# Reading a nanobody interface on an EndoU domain protein

The target is an EndoU domain-containing protein from Gammaproteobacteria: MDPWGLFGCGPQAKQHILYGDSTGGGHMHPGMPGKTTFPVSWDAKKIISEVDDILNSPSTTWFAQKGNGGAFTKSGDVATWGAWEIRDGVQIRVVYQPGIGRVVTAFPDSGPIPTLSRAK

The starting binder is a 126-residue nanobody: QVQLVESGGGLVQAGGSLRLSCAASGRTSSIDLAGWFRQAQGKEREFVATIDGSDDGTYYTNSVKGRFTISRDDATNTVYLQMNSLKPEDTAIYYCAALVIRYFGGGLYATLRYYWGQGTQVTVSS

Predicted complex (target, then binder):
């Protein structure tokens, strides 16, 4: 575990993930319109602890989403990485910017995990 | 695999300067990003500055822009944070961090690993 909170949700990420803001989000039940929601039994503390656990697990598999697989894009923008991990039966997508240590968002995503789509 | 040791902290009066150093050892060629984070008493850790290992791109949190400069000396595997025009609100424990990205699966996937120093105290008296 990282006791310093670098792999953890800050106040803006918590607001975004749980309640939403002008850029989107709002995934804690009952959720913002059109957003996937975490189970009703998951309170704010549970949601954030599961997201932080994904961030702090050394075995978490990340995929570059914006950029070529570094901390910054070639144009100098902060790169974005995604992870898909199952916690207590919920597949959670986490979006992270390692160049500045920022959690962008996290939400339940029931789509196929990219690694599981590869047979053989 | 990477060890980080900070130095250069101390007590300084407002308006003063300090230079923090972070010496890296171990598998330092694998470091993709180095940076500084800080944690004031009773507050959450916050991002201060980072420097990209591949092209020396630098990024700063807004409250330190124009006052702090991050730099790297590849010959000594050392990252510096030059802190000028210090203010009492800069008082914190400053931590050096290194990010290592390890690719697998033919480059489709990666693991992210951060390594941390022990921290160095910076105290700015008014």
């Amino acid at each position: 575990m990282d006791p310093w909170g670098l792999f953890g949700c800050g106040p803006q990420a918590k607001q975004h993930i749980l309640y939403g803001d002008s850029t989107g989000g709002g995934h804690m039940h009952p959720g913002m319109p059109g957003k996937t929601t975490f189970p009703v039994s998951w309170d704010a503390k549970k949601i954030i602890s599961e997201v932080d656990d994904i961030l702090n697990s050394p075995s978490t598999t990340w995929f570059a989403q914006k950029g070529n697989g570094g901390a910054f894009t070639k144009s100098g923008d902060v790169a974005t990485w995604g992870a898909w991990e199952i916690r207590d039966g919920v597949q959670i997508r986490v979006v992270y910017q390692p160049g500045i240590g920022r959690v962008v968002t996290a939400f339940p995503d029931s789509g196929p995990i990219p690694t599981l789509s590869r047979a053989k | 695999q990477v060890q980080l040791v900070e130095s250069g902290g101390g007590l300084v009066q407002a308006g003063g300067s300090l230079r923090l150093s972070c010496a890296a050892s171990g598998r330092t060629s694998s470091i993709d990003l180095a940076g500084w984070f800080r944690q004031a008493q009773g507050k959450e850790r916050e991002f201060v500055a980072t420097i990209d290992g591949s092209d020396d791109g630098t990024y700063y949190t807004n409250s330190v822009k124009g006052r702090f400069t991050i730099s790297r000396d590849d010959a000594t595997n050392t990252v510096y944070l030059q802190m000028n025009s210090l203010k009492p609100e800069d008082t914190a424990i400053y931590y050096c961090a290194a990010l290592v990205i390890r690719y697998f699966g033919g480059g489709l996937y990666a693991t992210l690993r951060y390594y941390w120093g022990q921290g160095t105290q910076v105290t700015v008296s008014s």

The site spans the target's N-terminal L6 and F7, strand residues W62, F63, W81 and Y96, and loops around F72 and P98. Numbering runs sequentially along each chain and follows no antibody scheme. Every structure and binding outcome here is a computed prediction, with nothing measured. Mutations are always in the binder, and each variant is built on and compared with the template, the best design so far.

## 1. L99->G/I101->L

Is L99->G/I101->L likely to reinforce the interaction? No, it is predicted to undermine it severely.

In the starting CDR3, L99 rests on target P98, and I101 on target G70 and W81. The variant has no reliable pose, so its contacts cannot be read. Glycine removes a side chain and loosens the backbone, which may unsettle the loop, though the leucine could also contribute.

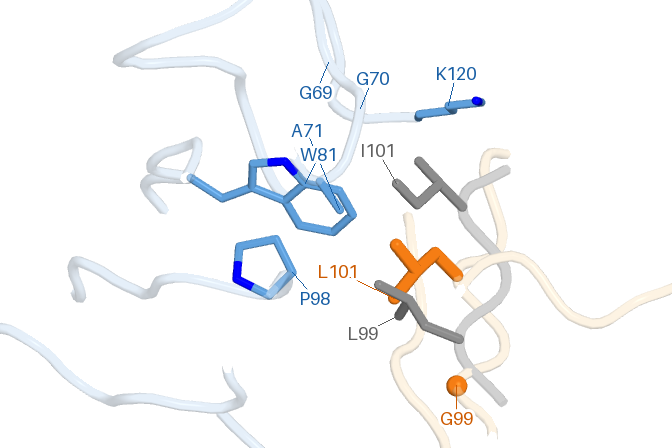
L99->G/I101->L near target G70, W81 and P98, with old side chains gray, new ones orange and target residues blue. The close-ups each come from a single predicted structure, whose polar contacts are dashed; a bond that most other predictions lack is treated as absent in the text.

## 2. L33->M/Y59->H

Does L33->M/Y59->H leave the target held more firmly? Yes, more firmly in the model.

In CDR1, M33 keeps leucine's contacts with target A71, F72 and G99. In CDR2, H59 preserves the packing on target F72 and the hydrogen bond to the G76 backbone, while adding V78. Framework F37 also reaches target G101, and framework E44 forms a salt bridge with target K14. The gain may reflect a better overall seating, and both mutations enter the template.

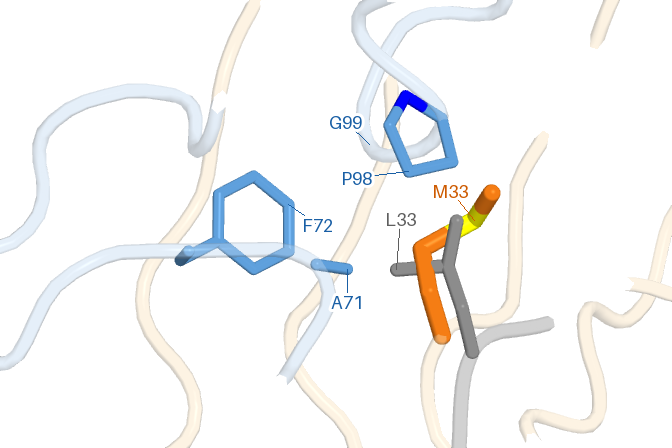
L33->M beside target A71, F72 and G99.

## 3. H59->Y/L112->P

Is the H59->Y/L112->P variant a stronger binder? No, it is predicted to be far weaker.

The restored tyrosine contacts target F72, V78 and I100 but lacks the bond to G76. In CDR3, L112 lies against target W62, Y96 and P98, whereas proline reaches only W62 and W81. Binder Y103 also loses its hold on target G70 and W81. Short, rigid proline is the likelier culprit, since it seems ill suited to filling this hydrophobic patch.

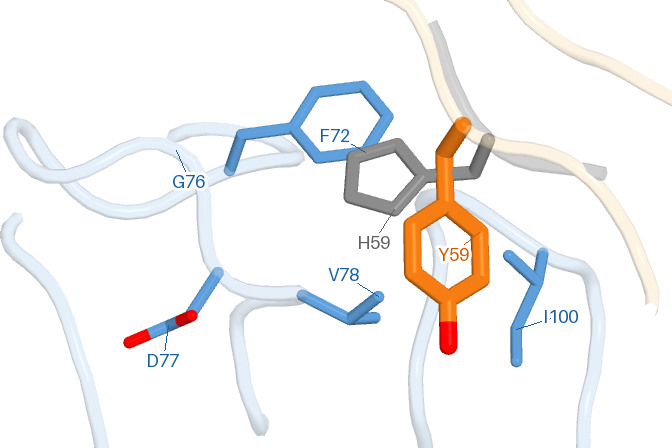
H59->Y with target F72, G76, V78 and I100.

## 4. I101->F/L112->I

After I101->F/L112->I, is the target bound more or less avidly? Apparently neither, as predicted binding is about the same.

The larger F101 adds target A71 and P98 to its existing partners. I112 trades target Y96 for W81, and the binder's E44 salt bridge disappears. Gains and losses may cancel, and the template stays.

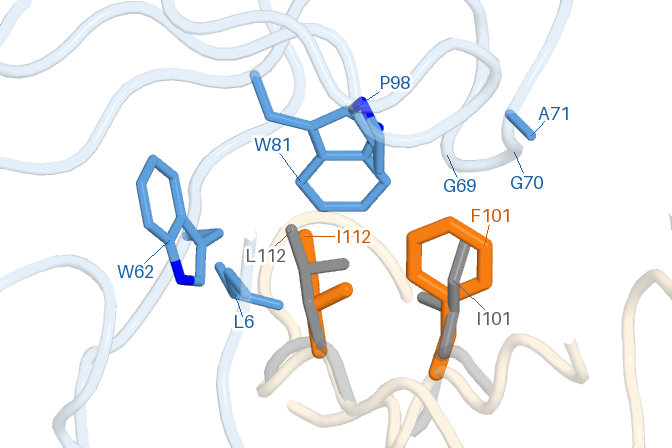
I101->F/L112->I among target W62, A71, W81 and P98.

## 5. L99->A/Y114->F

Does L99->A/Y114->F improve binding? No, modelled binding gets worse.

Alanine no longer reaches target P98. In CDR3, Y114 hydrogen-bonds to target Y96 and the P98 backbone. Phenylalanine lacks the hydroxyl and forms neither bond, keeping only the packing on F7 and Y96. Either loss could account for the decline.

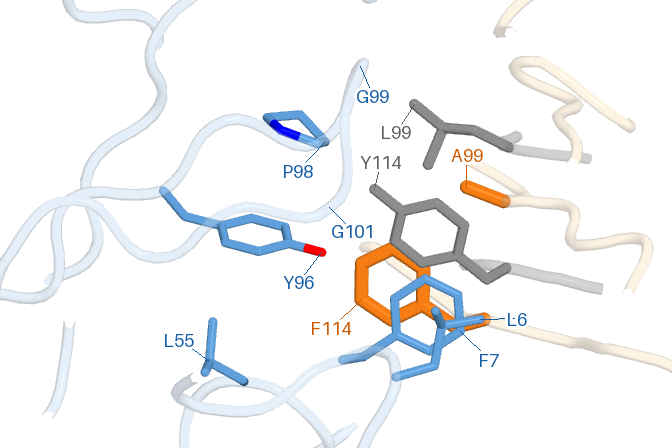
L99->A/Y114->F near target F7, Y96 and P98.

## 6. I101->R/A110->F

What is the verdict on I101->R/A110->F? Strongly detrimental, by prediction.

The template's A110, in CDR3, pairs its backbone with target W62 and sets its methyl group against W81. A phenyl ring may crowd that spot, while arginine brings charge to a position that packs on target G70 and W81. The model cannot place this variant with confidence, so both ideas remain guesses.

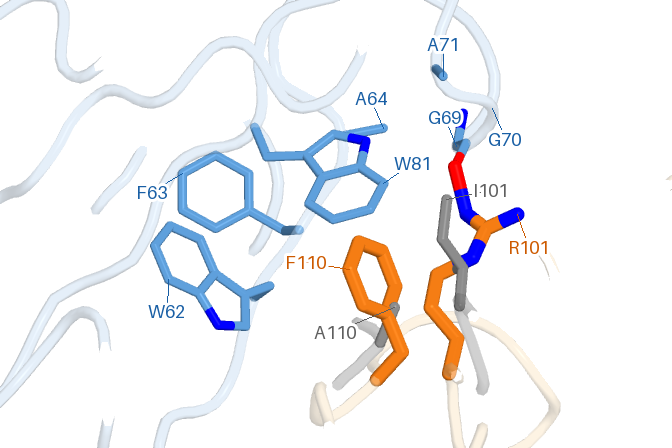
I101->R/A110->F with target W62, G70 and W81.

## 7. L99->P/Y109->V

Is L99->P/Y109->V likely to strengthen the interface? No, it is expected to weaken it greatly.

No dependable pose emerges. Proline may distort CDR3 where leucine meets target P98, and valine offers less surface than Y109, which covers target T61, F63 and T115. Each replacement of L99 has accompanied a decline, though always alongside another mutation.

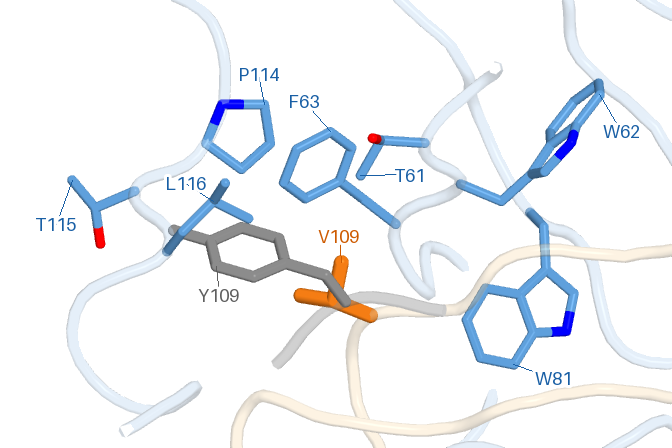
Y109->V beside target T61, F63 and T115.

## 8. T50->I/H59->F

Would T50->I/H59->F grip the target more firmly than the template? No, the computed grip is much looser.

In CDR2, T50 hydrogen-bonds to the backbone of target G99, while isoleucine can only pack there and on F72. F59 keeps target F72 but loses V78 and the bond to G76. Extra hydrophobic surface apparently does not repay the loss of both polar groups.

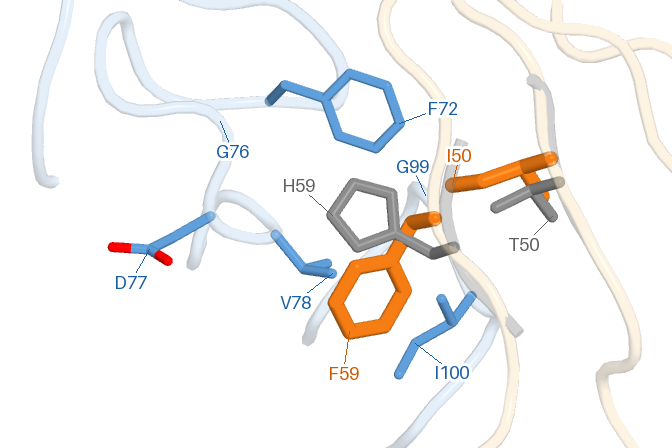
T50->I/H59->F near target F72, G76 and G99.

## 9. D52->I/G105->L/A110->L/L112->F

Is D52->I/G105->L/A110->L/L112->F a stronger binder? No, it is much weaker in the model.

I52 meets target F72 just as aspartate does, and L105, in CDR3, only grazes target L116. L110 retains its backbone bond and adds packing on target W62 and G69, while F112 swaps target P98 for W81. Binder Y103 again loses target G70 and W81, so the added bulk may be displacing the loop.

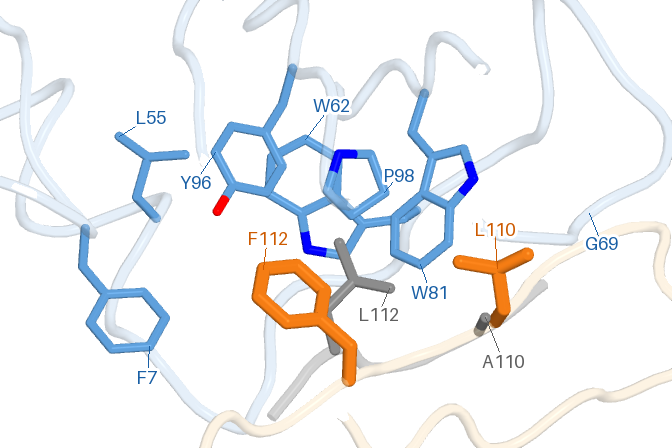
A110->L/L112->F among target W62, W81, Y96 and P98.

## 10. L33->Y in place of methionine, with H59->Y/G107->A/Y114->H

With M33->Y/H59->Y/G107->A/Y114->H, is binding more or less avid? More avid, the prediction suggests.

Y33 gives up target G99 but gains a hydrogen bond to the A71 backbone, and Y59 packs on target F72 and G76. H114 has fewer partners than tyrosine yet, unlike phenylalanine, still bonds to target Y96. A107 only brushes the target, but neighbouring L108 gains a backbone bond with target A64.

The new bonds may outweigh the losses, which include binder T50's bond to target G99. No single mutation can take the credit, and all four are carried forward.

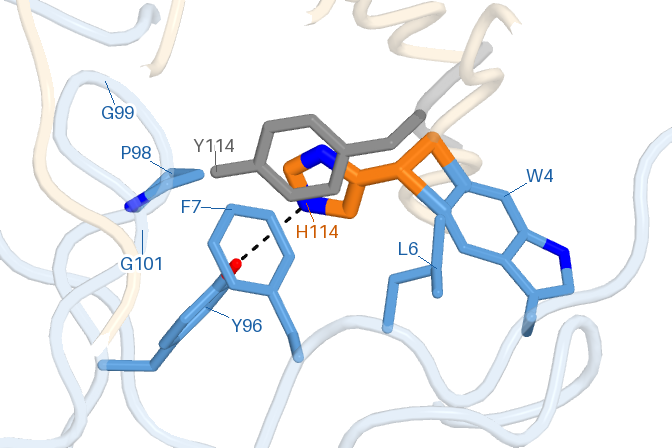
Y114->H beside target F7, Y96 and P98.

## 11. Y109->R/L112->P

Does Y109->R/L112->P improve binding? No, predicted binding falls sharply.

R109 keeps target F63 and exchanges T115 for T61, with no salt bridge to show for its charge. P112 once more abandons target Y96 and P98. Two large declines with different partner mutations point toward the proline.

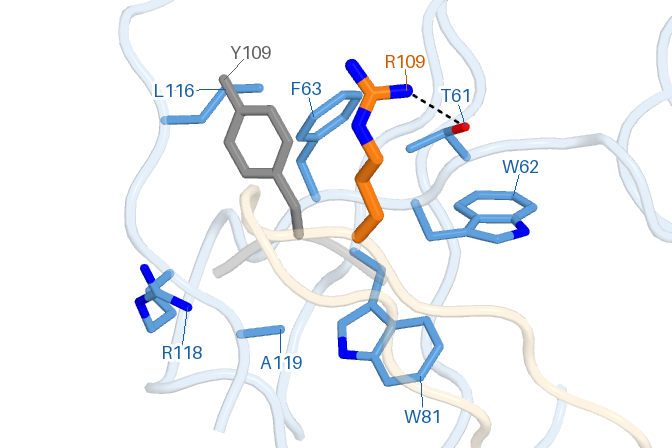
Y109->R near target T61, F63 and L116.

## 12. Y59->G/L112->I

How does Y59->G/L112->I fare? It is computed to be highly detrimental.

Glycine leaves no lasting contact where tyrosine covers target F72 and G76. I112 again trades target Y96 for W81. Because that isoleucine appears in an earlier neutral variant, the missing ring is the more plausible cause.

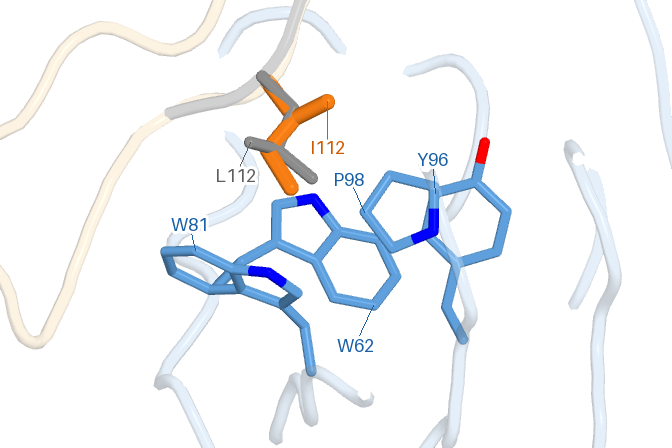
L112->I among target W62, W81, Y96 and P98.

## 13. Y59->P/G105->N

Is Y59->P/G105->N likely to reinforce the interaction? No, it likely undermines it badly.

P59 still touches target F72 but loses G76, and binder F104 comes away from target T61. Neither glycine nor asparagine at 105 makes steady contact. Proline may disturb the CDR2 backbone, although an indirect effect of N105 on CDR3 remains possible.

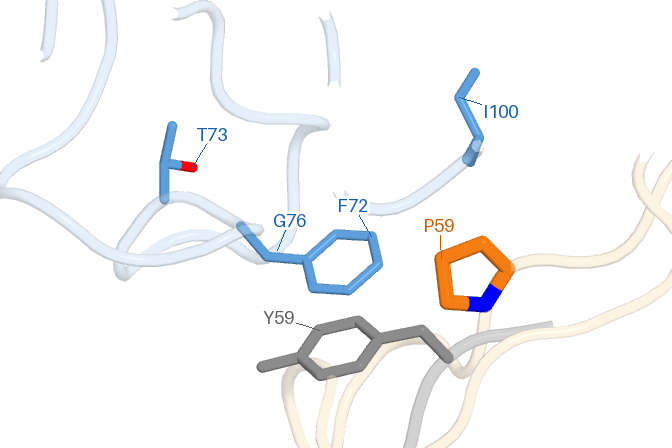
Y59->P beside target F72 and G76.

## 14. F104->K/Y109->I

Does F104->K/Y109->I hold the target more firmly? Yes, the predicted hold is firmer.

In CDR3, K104 replaces packing on target T61 with a hydrogen bond, which suits threonine's polar character. I109 keeps target F63 and shifts from T115 to L116, a natural partner for an aliphatic side chain. Framework Y95 also gains target L6. Either mutation may drive the gain, and both join the template.

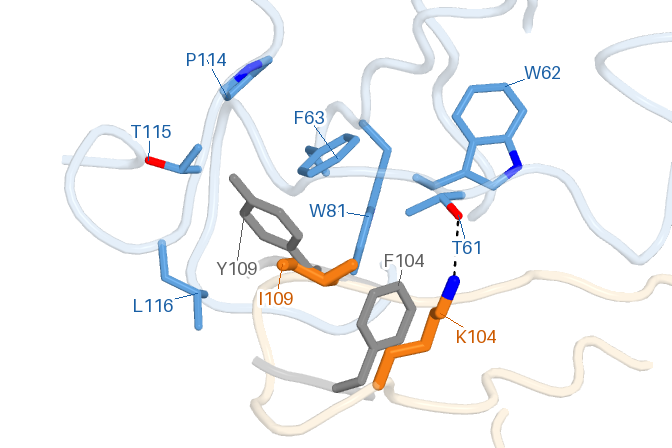
F104->K/Y109->I with target T61, F63 and L116.

## 15. Y33->F/T50->V/A107->D/I109->F

Is Y33->F/T50->V/A107->D/I109->F a stronger binder? No, it is predicted to be far weaker.

F33 loses target G70 and the bond to the A71 backbone, while V50 packs on target F72 as threonine does. D107 loses alanine's light touch on the target, and F109 trades target L116 for T61. The missing bond and lost leucine contact are plausible causes, but the four effects cannot be separated.

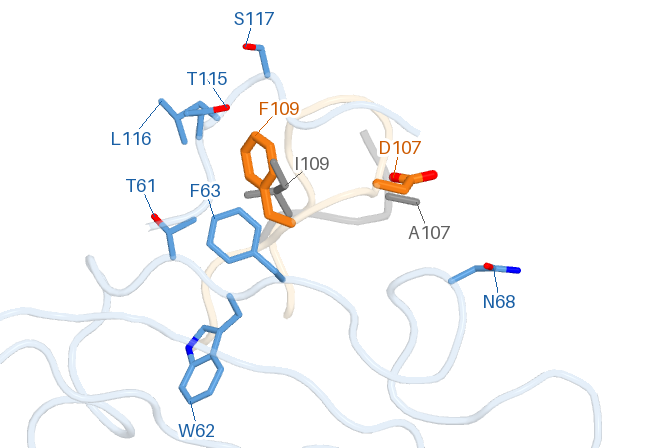
A107->D/I109->F near target T61, F63, N68 and L116.

## What the target wants

The best design is variant 14, predicted to bind far better than the start and modelled with a confident interface. It carries L33->Y/F104->K/G107->A/Y109->I/Y114->H: QVQLVESGGGLVQAGGSLRLSCAASGRTSSIDYAGWFRQAQGKEREFVATIDGSDDGTYYTNSVKGRFTISRDDATNTVYLQMNSLKPEDTAIYYCAALVIRYKGGALIATLRHYWGQGTQVTVSS

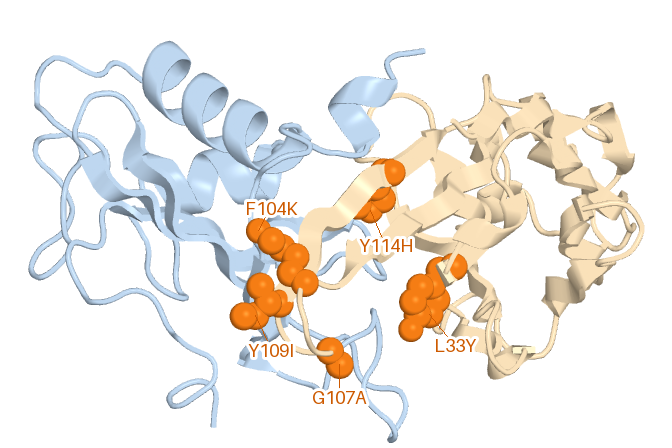
The final complex, with the target pale blue, the binder pale orange and side chains that differ from the start as orange spheres.

The predictions favor a CDR3 whose backbone pairs with target A64 and W62 through binder positions 108 and 110, with a small alanine at 110. Around this pairing they favor fitted hydrophobic side chains: L99 on target P98, L112 on target W62, Y96 and P98, and I109 on target F63 and L116.

They also favor well-placed hydrogen bonds, from binder Y33 to the target A71 backbone, K104 to target T61, and H114 to target Y96. Near target F72, the best designs keep threonine at binder position 50 and a polar ring, tyrosine or histidine, at 59.

The models discourage proline at binder positions 59, 99 and 112, shrinking 59 or 99, adding bulk at 110, and making 33, 50, 59 or 114 purely hydrophobic when they carry a polar group. Since every variant combines mutations, each of these preferences is an inference.